The target is an antibiotic biosynthesis monooxygenase from Rhodobacterales, and the sequence used may represent a single domain of the protein. The binding site combines an alanine-rich helical stretch with neighbouring strands that carry hydrophobic side chains and a glutamate. All structures and binding effects described here are model predictions, and experiments could give different answers.

Target sequence: MIYLVAMHRAHPGCEGVLKQSLVALIAPTRAEAGCIRYELHEARGHPGRFLFYEVWETQAHLDAHAASAHLAAYNETSRDWIAATELLPLDFVA

Starting nanobody (VHH) sequence: QVQLVETGGGLVQAGGSLRLSCAASGRTSGINIYAWFRQAPGTEREFVALISWDGDTTYADSVKGRFVISRDNDKNMAYLQMNSLKSEDTAIYYCGAVQYTPSRNPGYYIMNQYWGQGTQVTVSS

A model of the two together, with the target as the first chain:
């Protein structure tokens, strides 16, 4: 099991368009082999600060997601809207 | 910034072999994944194979046992050896790379994706 958080922060004024683009990733990503969990949240009180909580069966599945065509298309479309994207790998504790 | 250039495409008869190369240049530190995708006319881009930094590989079912992906980290190269080619393998083949670099925030990483322009592979019967 592979656990991570993917954090996306929109440039000011791009919060809505980034949100729509992130929501559009959900269905194709959940259809990928090995996708156990793929959940989008927006920080309370901080529009445009988004978080995916992700669980993948194996590293190979996450690697395939990282190289996926739908993620590549999202990155090309949203490039000018994103101030930052950061990944935090996690260890399961409890 | 990373640039990817594919070479080795061409015309080959069914049952033949071809070897594709992908050269990465620029700021290549942190390239974790190389991948190959392909796209035939009128279709969506299809996953073919990937190779992780540690050598782990993943293949699409349609190419498993016929194609071999490899990489040379010292040369910033990825390769796709294509054997027992079929007419269904005719497509533009694209090299992709995923790069992870450390963020200013300790423990966090920045992910970047890059794609080449593609190389044509045509398999005649």
């Amino acid at each position: 099991m592979i656990y991570l958080v993917a954090m996306h922060r929109a440039h000011p004024g791009c919060e809505g368009v980034l949100k729509q683009s992130l929501v559009a990733l959900i269905a194709p990503t959940r259809a990928e082999a090995g996708c156990i969990r793929y959940e989008l949240h927006e920080a309370r009180g901080h529009p445009g600060r988004f978080l995916f909580y992700e669980v993948w069966e194996t590293q190979a599945h996450l690697d395939a997601h990282a190289a996926s065509a739908h993620l590549a298309a999202y990155n090309e479309t949203s490039r000018d809207w994103i101030a930052a994207t950061e990944l935090l790998p996690l260890d399961f504790v409890a | 910034q990373v640039q990817l250039v594919e070479t080795g495409g061409g015309l080959v008869q069914a049952g033949g072999s071809l070897r594709l190369s992908c050269a990465a240049s620029g700021r290549t530190s942190g390239i974790n994944i190389y991948a190959w995708f392909r796209q035939a006319p009128g279709t969506e881009r299809e996953f073919v194979a990937l190779i992780s930094w540690d050598g782990d590989t993943t293949y699409a079912d349609s190419v498993k046992g016929r194609f071999v992906i490899s990489r040379d980290n010292d040369k910033n190269m990825a390769y796709l050896q294509m054997n027992s080619l079929k007419s269904e393998d005719t497509a533009i083949y694209y090299c992709g790379a995923v790069q992870y670099t450390p963020s200013r925030n300790p423990g966090y990483y920045i992910m970047n994706q890059y794609w080449g322009q593609g190389t044509q592979v045509t398999v005649s019967s």

Residues are numbered sequentially along each chain, without an antibody numbering scheme. In the starting complex, the target's helical stretch, from D63 to N75, meets binder residues from all three CDRs and the framework. The strand segment from target E86 to P89, together with target M7, meets CDR3. Each variant is built on the best design so far, called the reference, and is compared with it.

## Variant 1: Y109→L

Binder Y109, in CDR3, forms a backbone-to-backbone hydrogen bond with target L87 and rests against target P89. With leucine in its place, predicted affinity is essentially unchanged, and the starting design remains the reference.

L109 preserves both interactions. The hydrogen bond involves only main-chain atoms, and an aliphatic side chain can apparently cover the proline about as well as an aromatic ring.

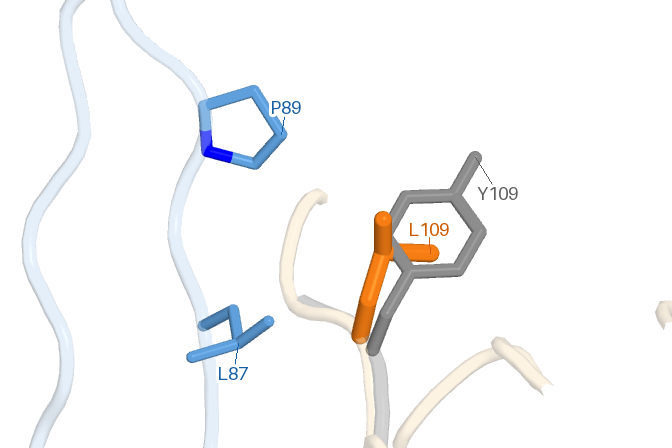
Y109→L beside target L87 and P89, with the old side chain in gray, the new one in orange and target residues in blue. Only one of the repeated predictions is pictured each time, with dashes for its possible hydrogen bonds; the description keeps to bonds found in a majority of the models.

## Variant 2: M111→F

This mutation replaces a CDR3 methionine that lies against target L71. Computed binding goes up, and the variant becomes the reference.

F111 keeps the contact with L71 and also reaches target A66 and L87, linking the helical and strand parts of the site. A broad, rigid ring probably fills this hydrophobic space better than a flexible methionine. The gain comes even though binder S103 and Y108 no longer pack against target E86.

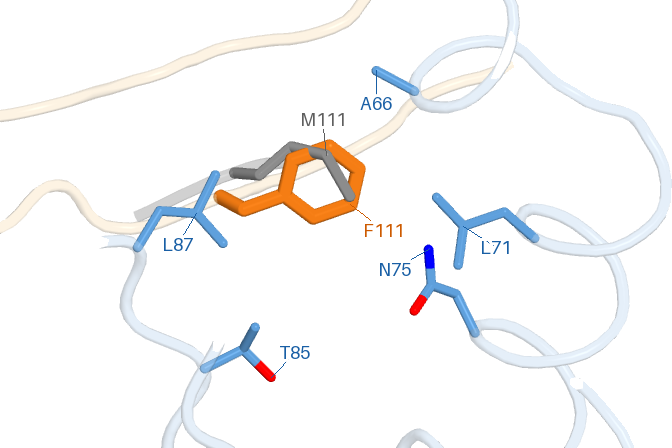
M111→F with target A66, L71, N75, T85 and L87.

## Variant 3: V98→I and Y109→I

Both positions are in CDR3. Binder V98 contacts target A66 and A67, while Y109 bonds to the L87 backbone and covers P89. The double mutant scores about level with the reference and is not carried forward.

I109 retains both interactions of the tyrosine, as leucine did. I98 contacts A66 but no longer A67, and binder F111 shifts from target L71 toward T85. The contacts seem to be rearranged without a net benefit.

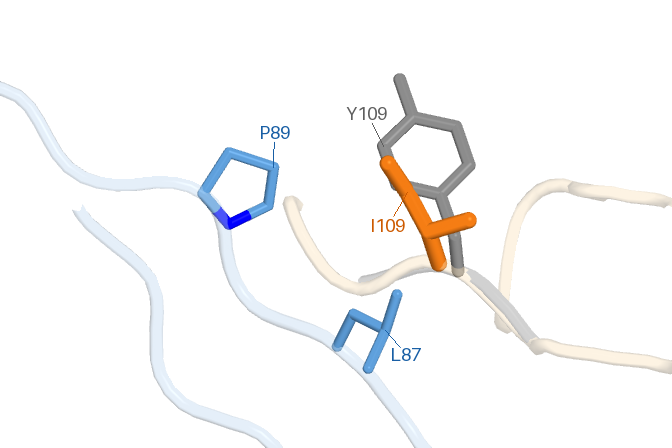
Y109→I with target L87 and P89.

## Variant 4: A35→L and V98→I

Binder A35, in CDR1, only grazes target A67, whereas V98 sits against both A66 and A67. Enlarging the two side chains together is expected to enhance affinity, and both mutations enter the reference.

L35 now packs against A67, and I98 contacts both alanines. A salt bridge also appears between binder R45 and target E76. Alanines present a low, nonpolar surface, so longer hydrophobic side chains plausibly close a gap above them. V98→I brought no gain alongside Y109→I, which hints at a role for L35, but neither mutation is tested alone.

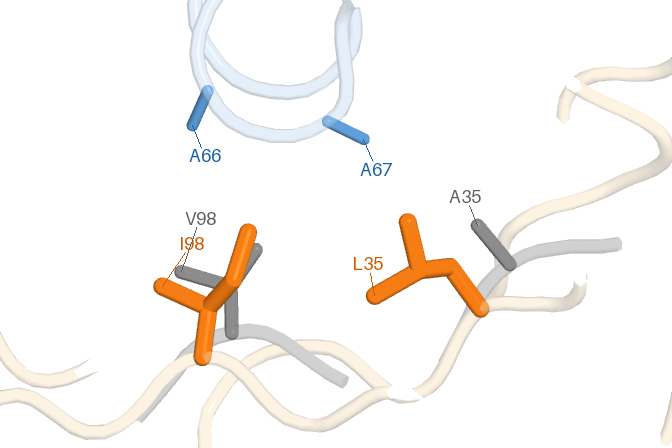
A35→L and V98→I with target A66 and A67.

## Variant 5: I33→K and N105→H

In the reference, CDR1 residue I33 leans on target D63, and CDR3 residue N105 makes only marginal contact with target E86. Predicted affinity decreases sharply with the two mutations, and they are discarded.

The variant has no reliably modelled binding arrangement, so its contacts cannot be described. Placing lysine near an aspartate might seem favorable, but it also removes a branched hydrophobic side chain that may support the interface. The effect cannot be separated from that of the histidine.

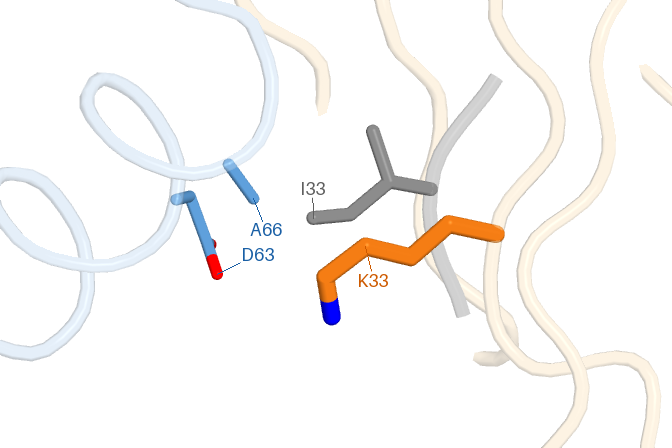
I33→K with target D63 and A66.

## Variant 6: S103→N

The CDR3 serine at position 103 hydrogen-bonds to target E86. Changing it to asparagine puts the design far below the reference in computed binding, so serine is retained.

N103 still bonds to E86, while the salt bridge between binder R45 and target E76 disappears. These contacts do not readily account for so large a loss. One possibility is that the longer amide can reach the glutamate only by displacing the loop, which would make the small size of serine important.

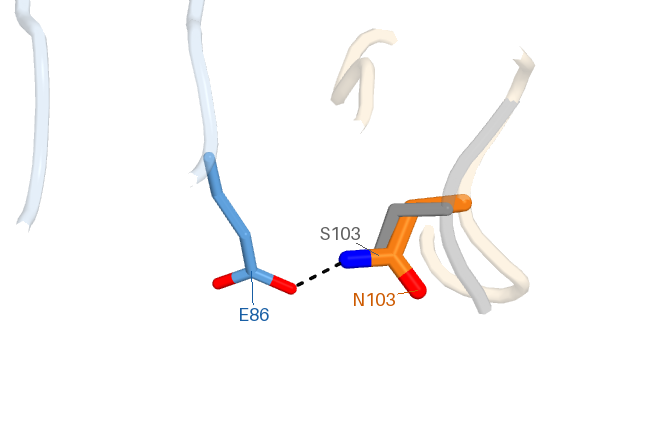
S103→N with target E86.

## Variant 7: Y100→R and S103→A

Two CDR3 contacts with the strand are altered here: binder Y100 packs against target L87, and S103 bonds to target E86. The pair is expected to reduce affinity substantially, and the reference is unchanged.

The prediction does not settle on a trustworthy complex. Arginine puts a charge where an aromatic ring met a leucine, and alanine lacks the hydroxyl needed for the bond to E86. Either change could be responsible, or both.

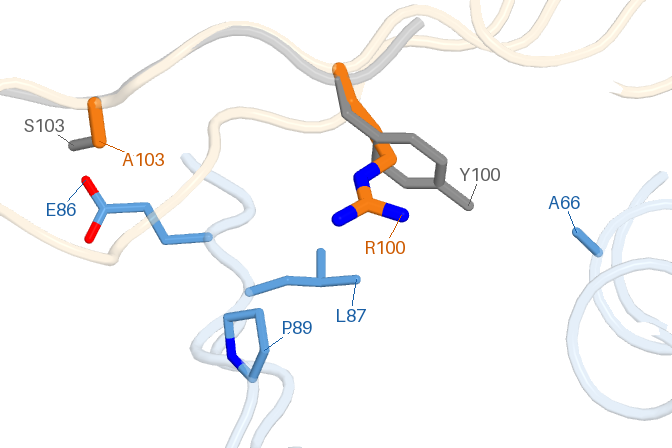
Y100→R and S103→A with target A66, E86, L87 and P89.

## Variant 8: G107→L and I110→S

These CDR3 residues lie at the margin of the interface, with G107 brushing target L87, L88 and P89, and I110 brushing T85. Computed binding goes down steeply, and neither mutation is kept.

L107 has only slight contact with L88, and S110 remains loosely beside T85. Elsewhere, binder Q113 gains packing against target N75, and binder L50 loses it against D63. The small local changes suggest an indirect cause. Glycine may permit a backbone turn that leucine disfavors, or isoleucine may help hold the loop in shape.

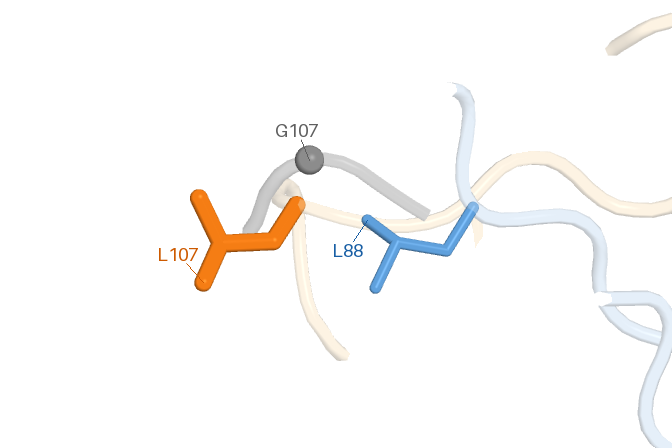
G107→L with target L88.

## Variant 9: N32→D and W53→R

Binder N32, in CDR1, has a glancing contact with target D63, and W53, in CDR2, has no persistent contact with the target. Predicted affinity increases, and the variant becomes the reference with both mutations.

Neither D32 nor R53 touches the target consistently, so direct contacts do not explain the improvement. The new charges might influence the conformation of the two loops or longer-range electrostatics, but their individual contributions are unknown.

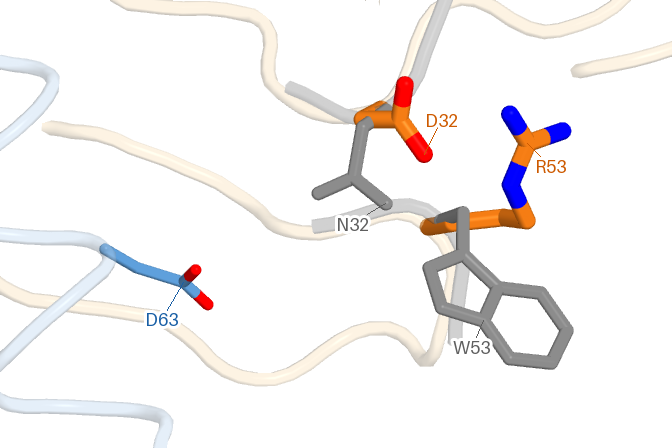
N32→D and W53→R with target D63.

## Variant 10: Q113→M

In the current reference, CDR3 residue Q113 hydrogen-bonds to target N75. The methionine variant scores below the reference in predicted binding and is set aside.

M113 makes only faint contacts with target A66, A72 and N75. Methionine is similar to glutamine in length but has no amide to pair with the asparagine. The loss therefore probably reflects a missing hydrogen bond with little packing gained in return.

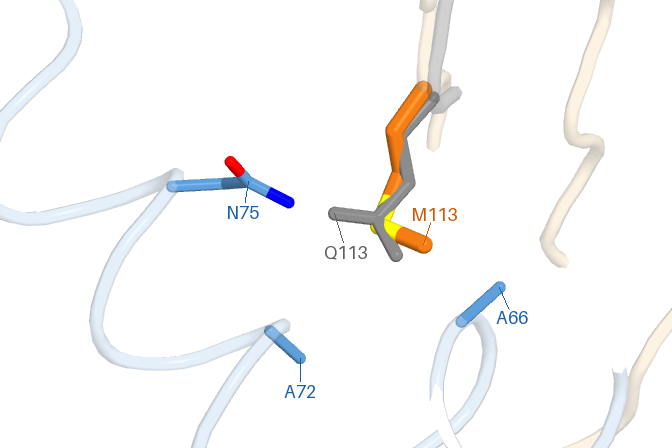
Q113→M with target A66, A72 and N75.

## Variant 11: Y100→F and Y108→Q

Binder Y100 rests on target L87, and Y108, further along CDR3, spans target M7, E86 and L88 in this reference. Replacing both tyrosines causes a large decrease in predicted affinity, and the reference stands.

F100 maintains the contact with L87. Q108 still reaches M7 and L88 but no longer packs against E86. A narrow, polar side chain is likely a poor substitute for a ring across this largely hydrophobic patch, although loss of the Y100 hydroxyl may also contribute.

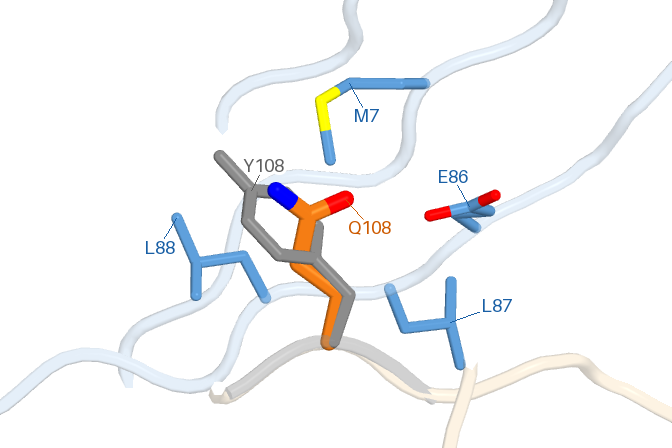
Y108→Q with target M7, E86, L87 and L88.

## Variant 12: Y109→F and Q113→T

Binder Y109 pairs with the backbone of target L87 and contacts P89, while Q113 bonds to target N75. With phenylalanine and threonine at these positions, computed binding goes down markedly, and the variant is dropped.

Its placement on the target is too uncertain to assign contacts. Because position 109 accepted leucine and isoleucine in earlier backgrounds, suspicion falls more on threonine, which may be too short to reach N75. The paired mutations do not establish this.

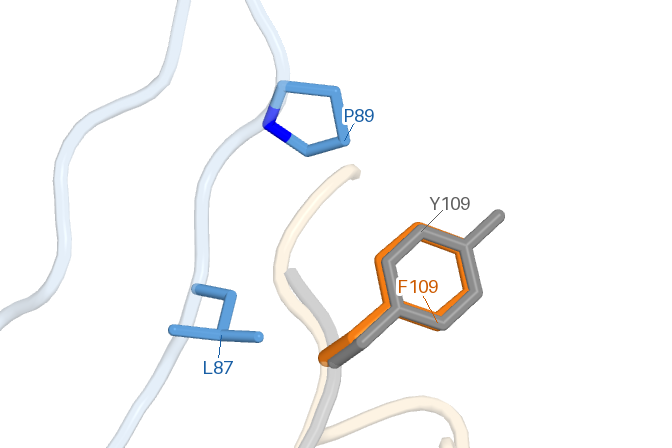
Y109→F with target L87 and P89.

## Variant 13: I98→V and F111→Y

Binder I98 packs against target A66 and A67. F111 by now sits only loosely among target A66, L71, N75 and L87. Restoring valine at 98 while adding a hydroxyl at 111 is expected to reduce affinity greatly, so I98 and F111 stay.

V98 contacts A66 but loses A67. Y111 packs against A66 and L71 and forms a hydrogen bond to the A66 backbone, yet these contacts do not rescue the design. The hydroxyl may be costly to bury in a mostly nonpolar space, and the shorter valine may leave a gap beside the helix.

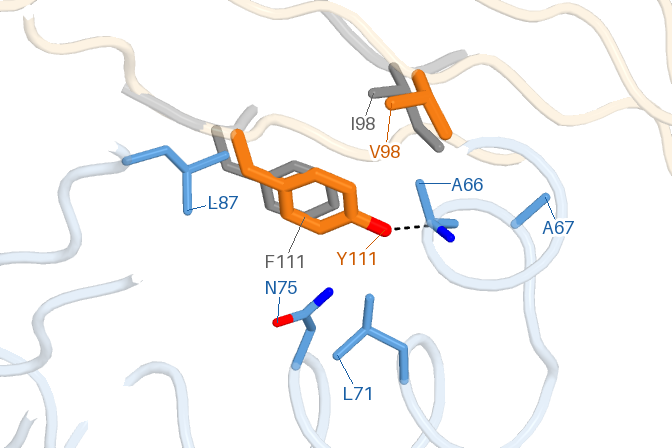
I98→V and F111→Y with target A66, A67, L71, N75 and L87.

## Variant 14: Y100→I and Y109→N

Both binder tyrosines meet the target strand, Y100 by packing against L87 and Y109 through its backbone bond to L87 and its contact with P89. The double mutant scores far below the reference in predicted binding and is not adopted.

No dependable bound structure emerges. Isoleucine may lack the reach of the ring at 100, and asparagine offers little nonpolar surface to the proline. Weakening two neighbouring contacts at once could release CDR3 from the strand.

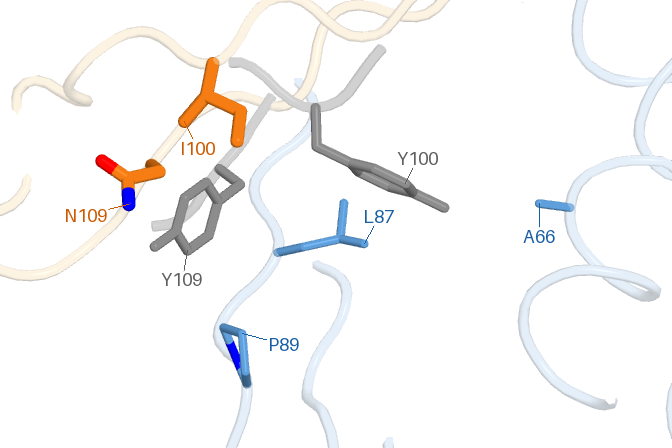
Y100→I and Y109→N with target A66, L87 and P89.

## Variant 15: Y109→F and Q113→R

This variant changes binder Y109, which contacts target L87 and P89, together with Q113, the hydrogen-bond partner of target N75. Predicted affinity decreases by a wide margin, leaving the reference in place.

F109 reproduces the interactions of the tyrosine. R113 packs against target A72 and bonds to the A66 backbone instead of to N75, and binder framework residue F37 loses its contact with A72. Every replacement of Q113 tried accompanies a loss, consistent with a preference for the glutamine–asparagine pairing, though a cost from F109 cannot be excluded.

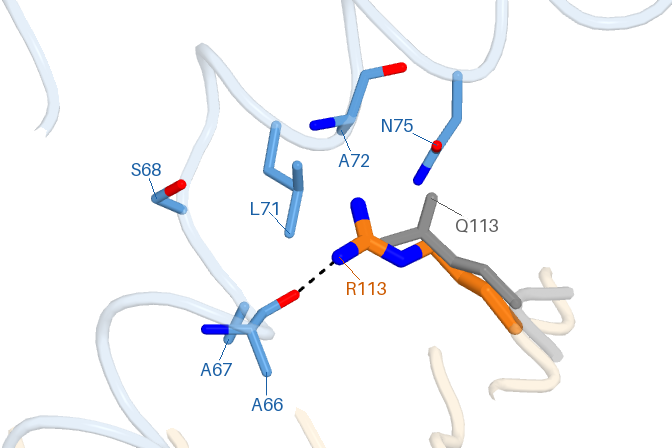
Q113→R with target A66, A67, S68, L71, A72 and N75.

## Variant 16: Y100→F and Y109→W

Binder Y100, which lies on target L87, and Y109, which bonds to the L87 backbone and covers P89, are both exchanged for other aromatic residues. Computed binding goes down, and the tyrosines are kept.

F100 and W109 preserve the same contacts, leaving the decrease without an obvious explanation. The hydroxyl at 100 may matter, or tryptophan may be too bulky at 109. The loss is smaller than when Y100→F accompanies Y108→Q, which supports a role for Y108 without isolating it.

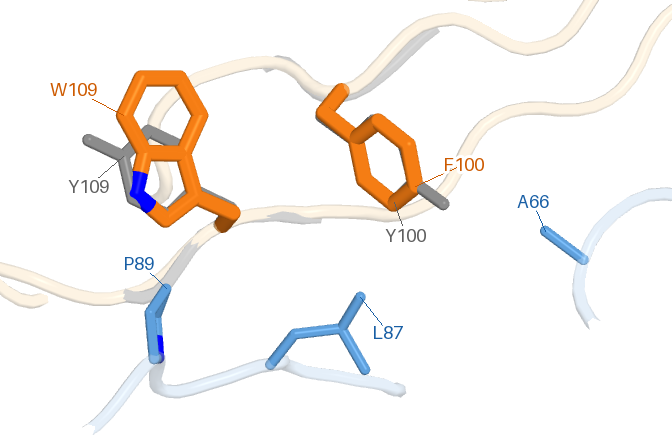
Y100→F and Y109→W with target A66, L87 and P89.

## Final design and target preferences

The best design overall is variant 9, which carries N32→D, A35→L, W53→R, V98→I and M111→F. Its predicted binding is far better than that of the starting nanobody, and its interface is modelled with confidence.

Final sequence: QVQLVETGGGLVQAGGSLRLSCAASGRTSGIDIYLWFRQAPGTEREFVALISRDGDTTYADSVKGRFVISRDNDKNMAYLQMNSLKSEDTAIYYCGAIQYTPSRNPGYYIFNQYWGQGTQVTVSS

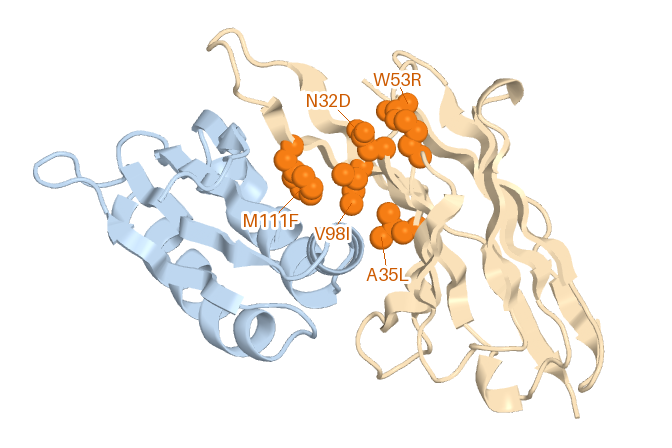
The final complex, with the target in pale blue, the binder in pale orange and the side chains that differ from the start as orange spheres.

Along the target's helical stretch, the predictions favor close hydrophobic coverage. Binder L35 and I98 meet A67, with I98 also reaching A66. F37 lies over A67, A69 and A72, L50 over D63, A64 and A67, and I33 against D63. Phenylalanine is preferred to methionine at 111, near target L71, although its contacts are light in the final complex. D32 and R53 are favored as a pair, for reasons the contacts do not reveal.

Along the strands, the predictions favor tyrosine at binder 100 against target L87, and at 108 across M7, E86 and L88. Position 109 supplies a backbone hydrogen bond to L87 and nonpolar cover for P89, with tyrosine, leucine and isoleucine appearing comparable. Two polar contacts complete the interface: the small S103 with target E86, and Q113 with target N75.

The clearest changes to avoid are asparagine at 103 and methionine at 113, each of which lowers predicted affinity by itself. Paired mutations also argue against putting charged or polar groups in place of the hydrophobic contacts, and against altering G107 and I110 together. For this target, a retained or added hydrogen bond does not by itself ensure better predicted binding, and side-chain size and fit appear to matter as well.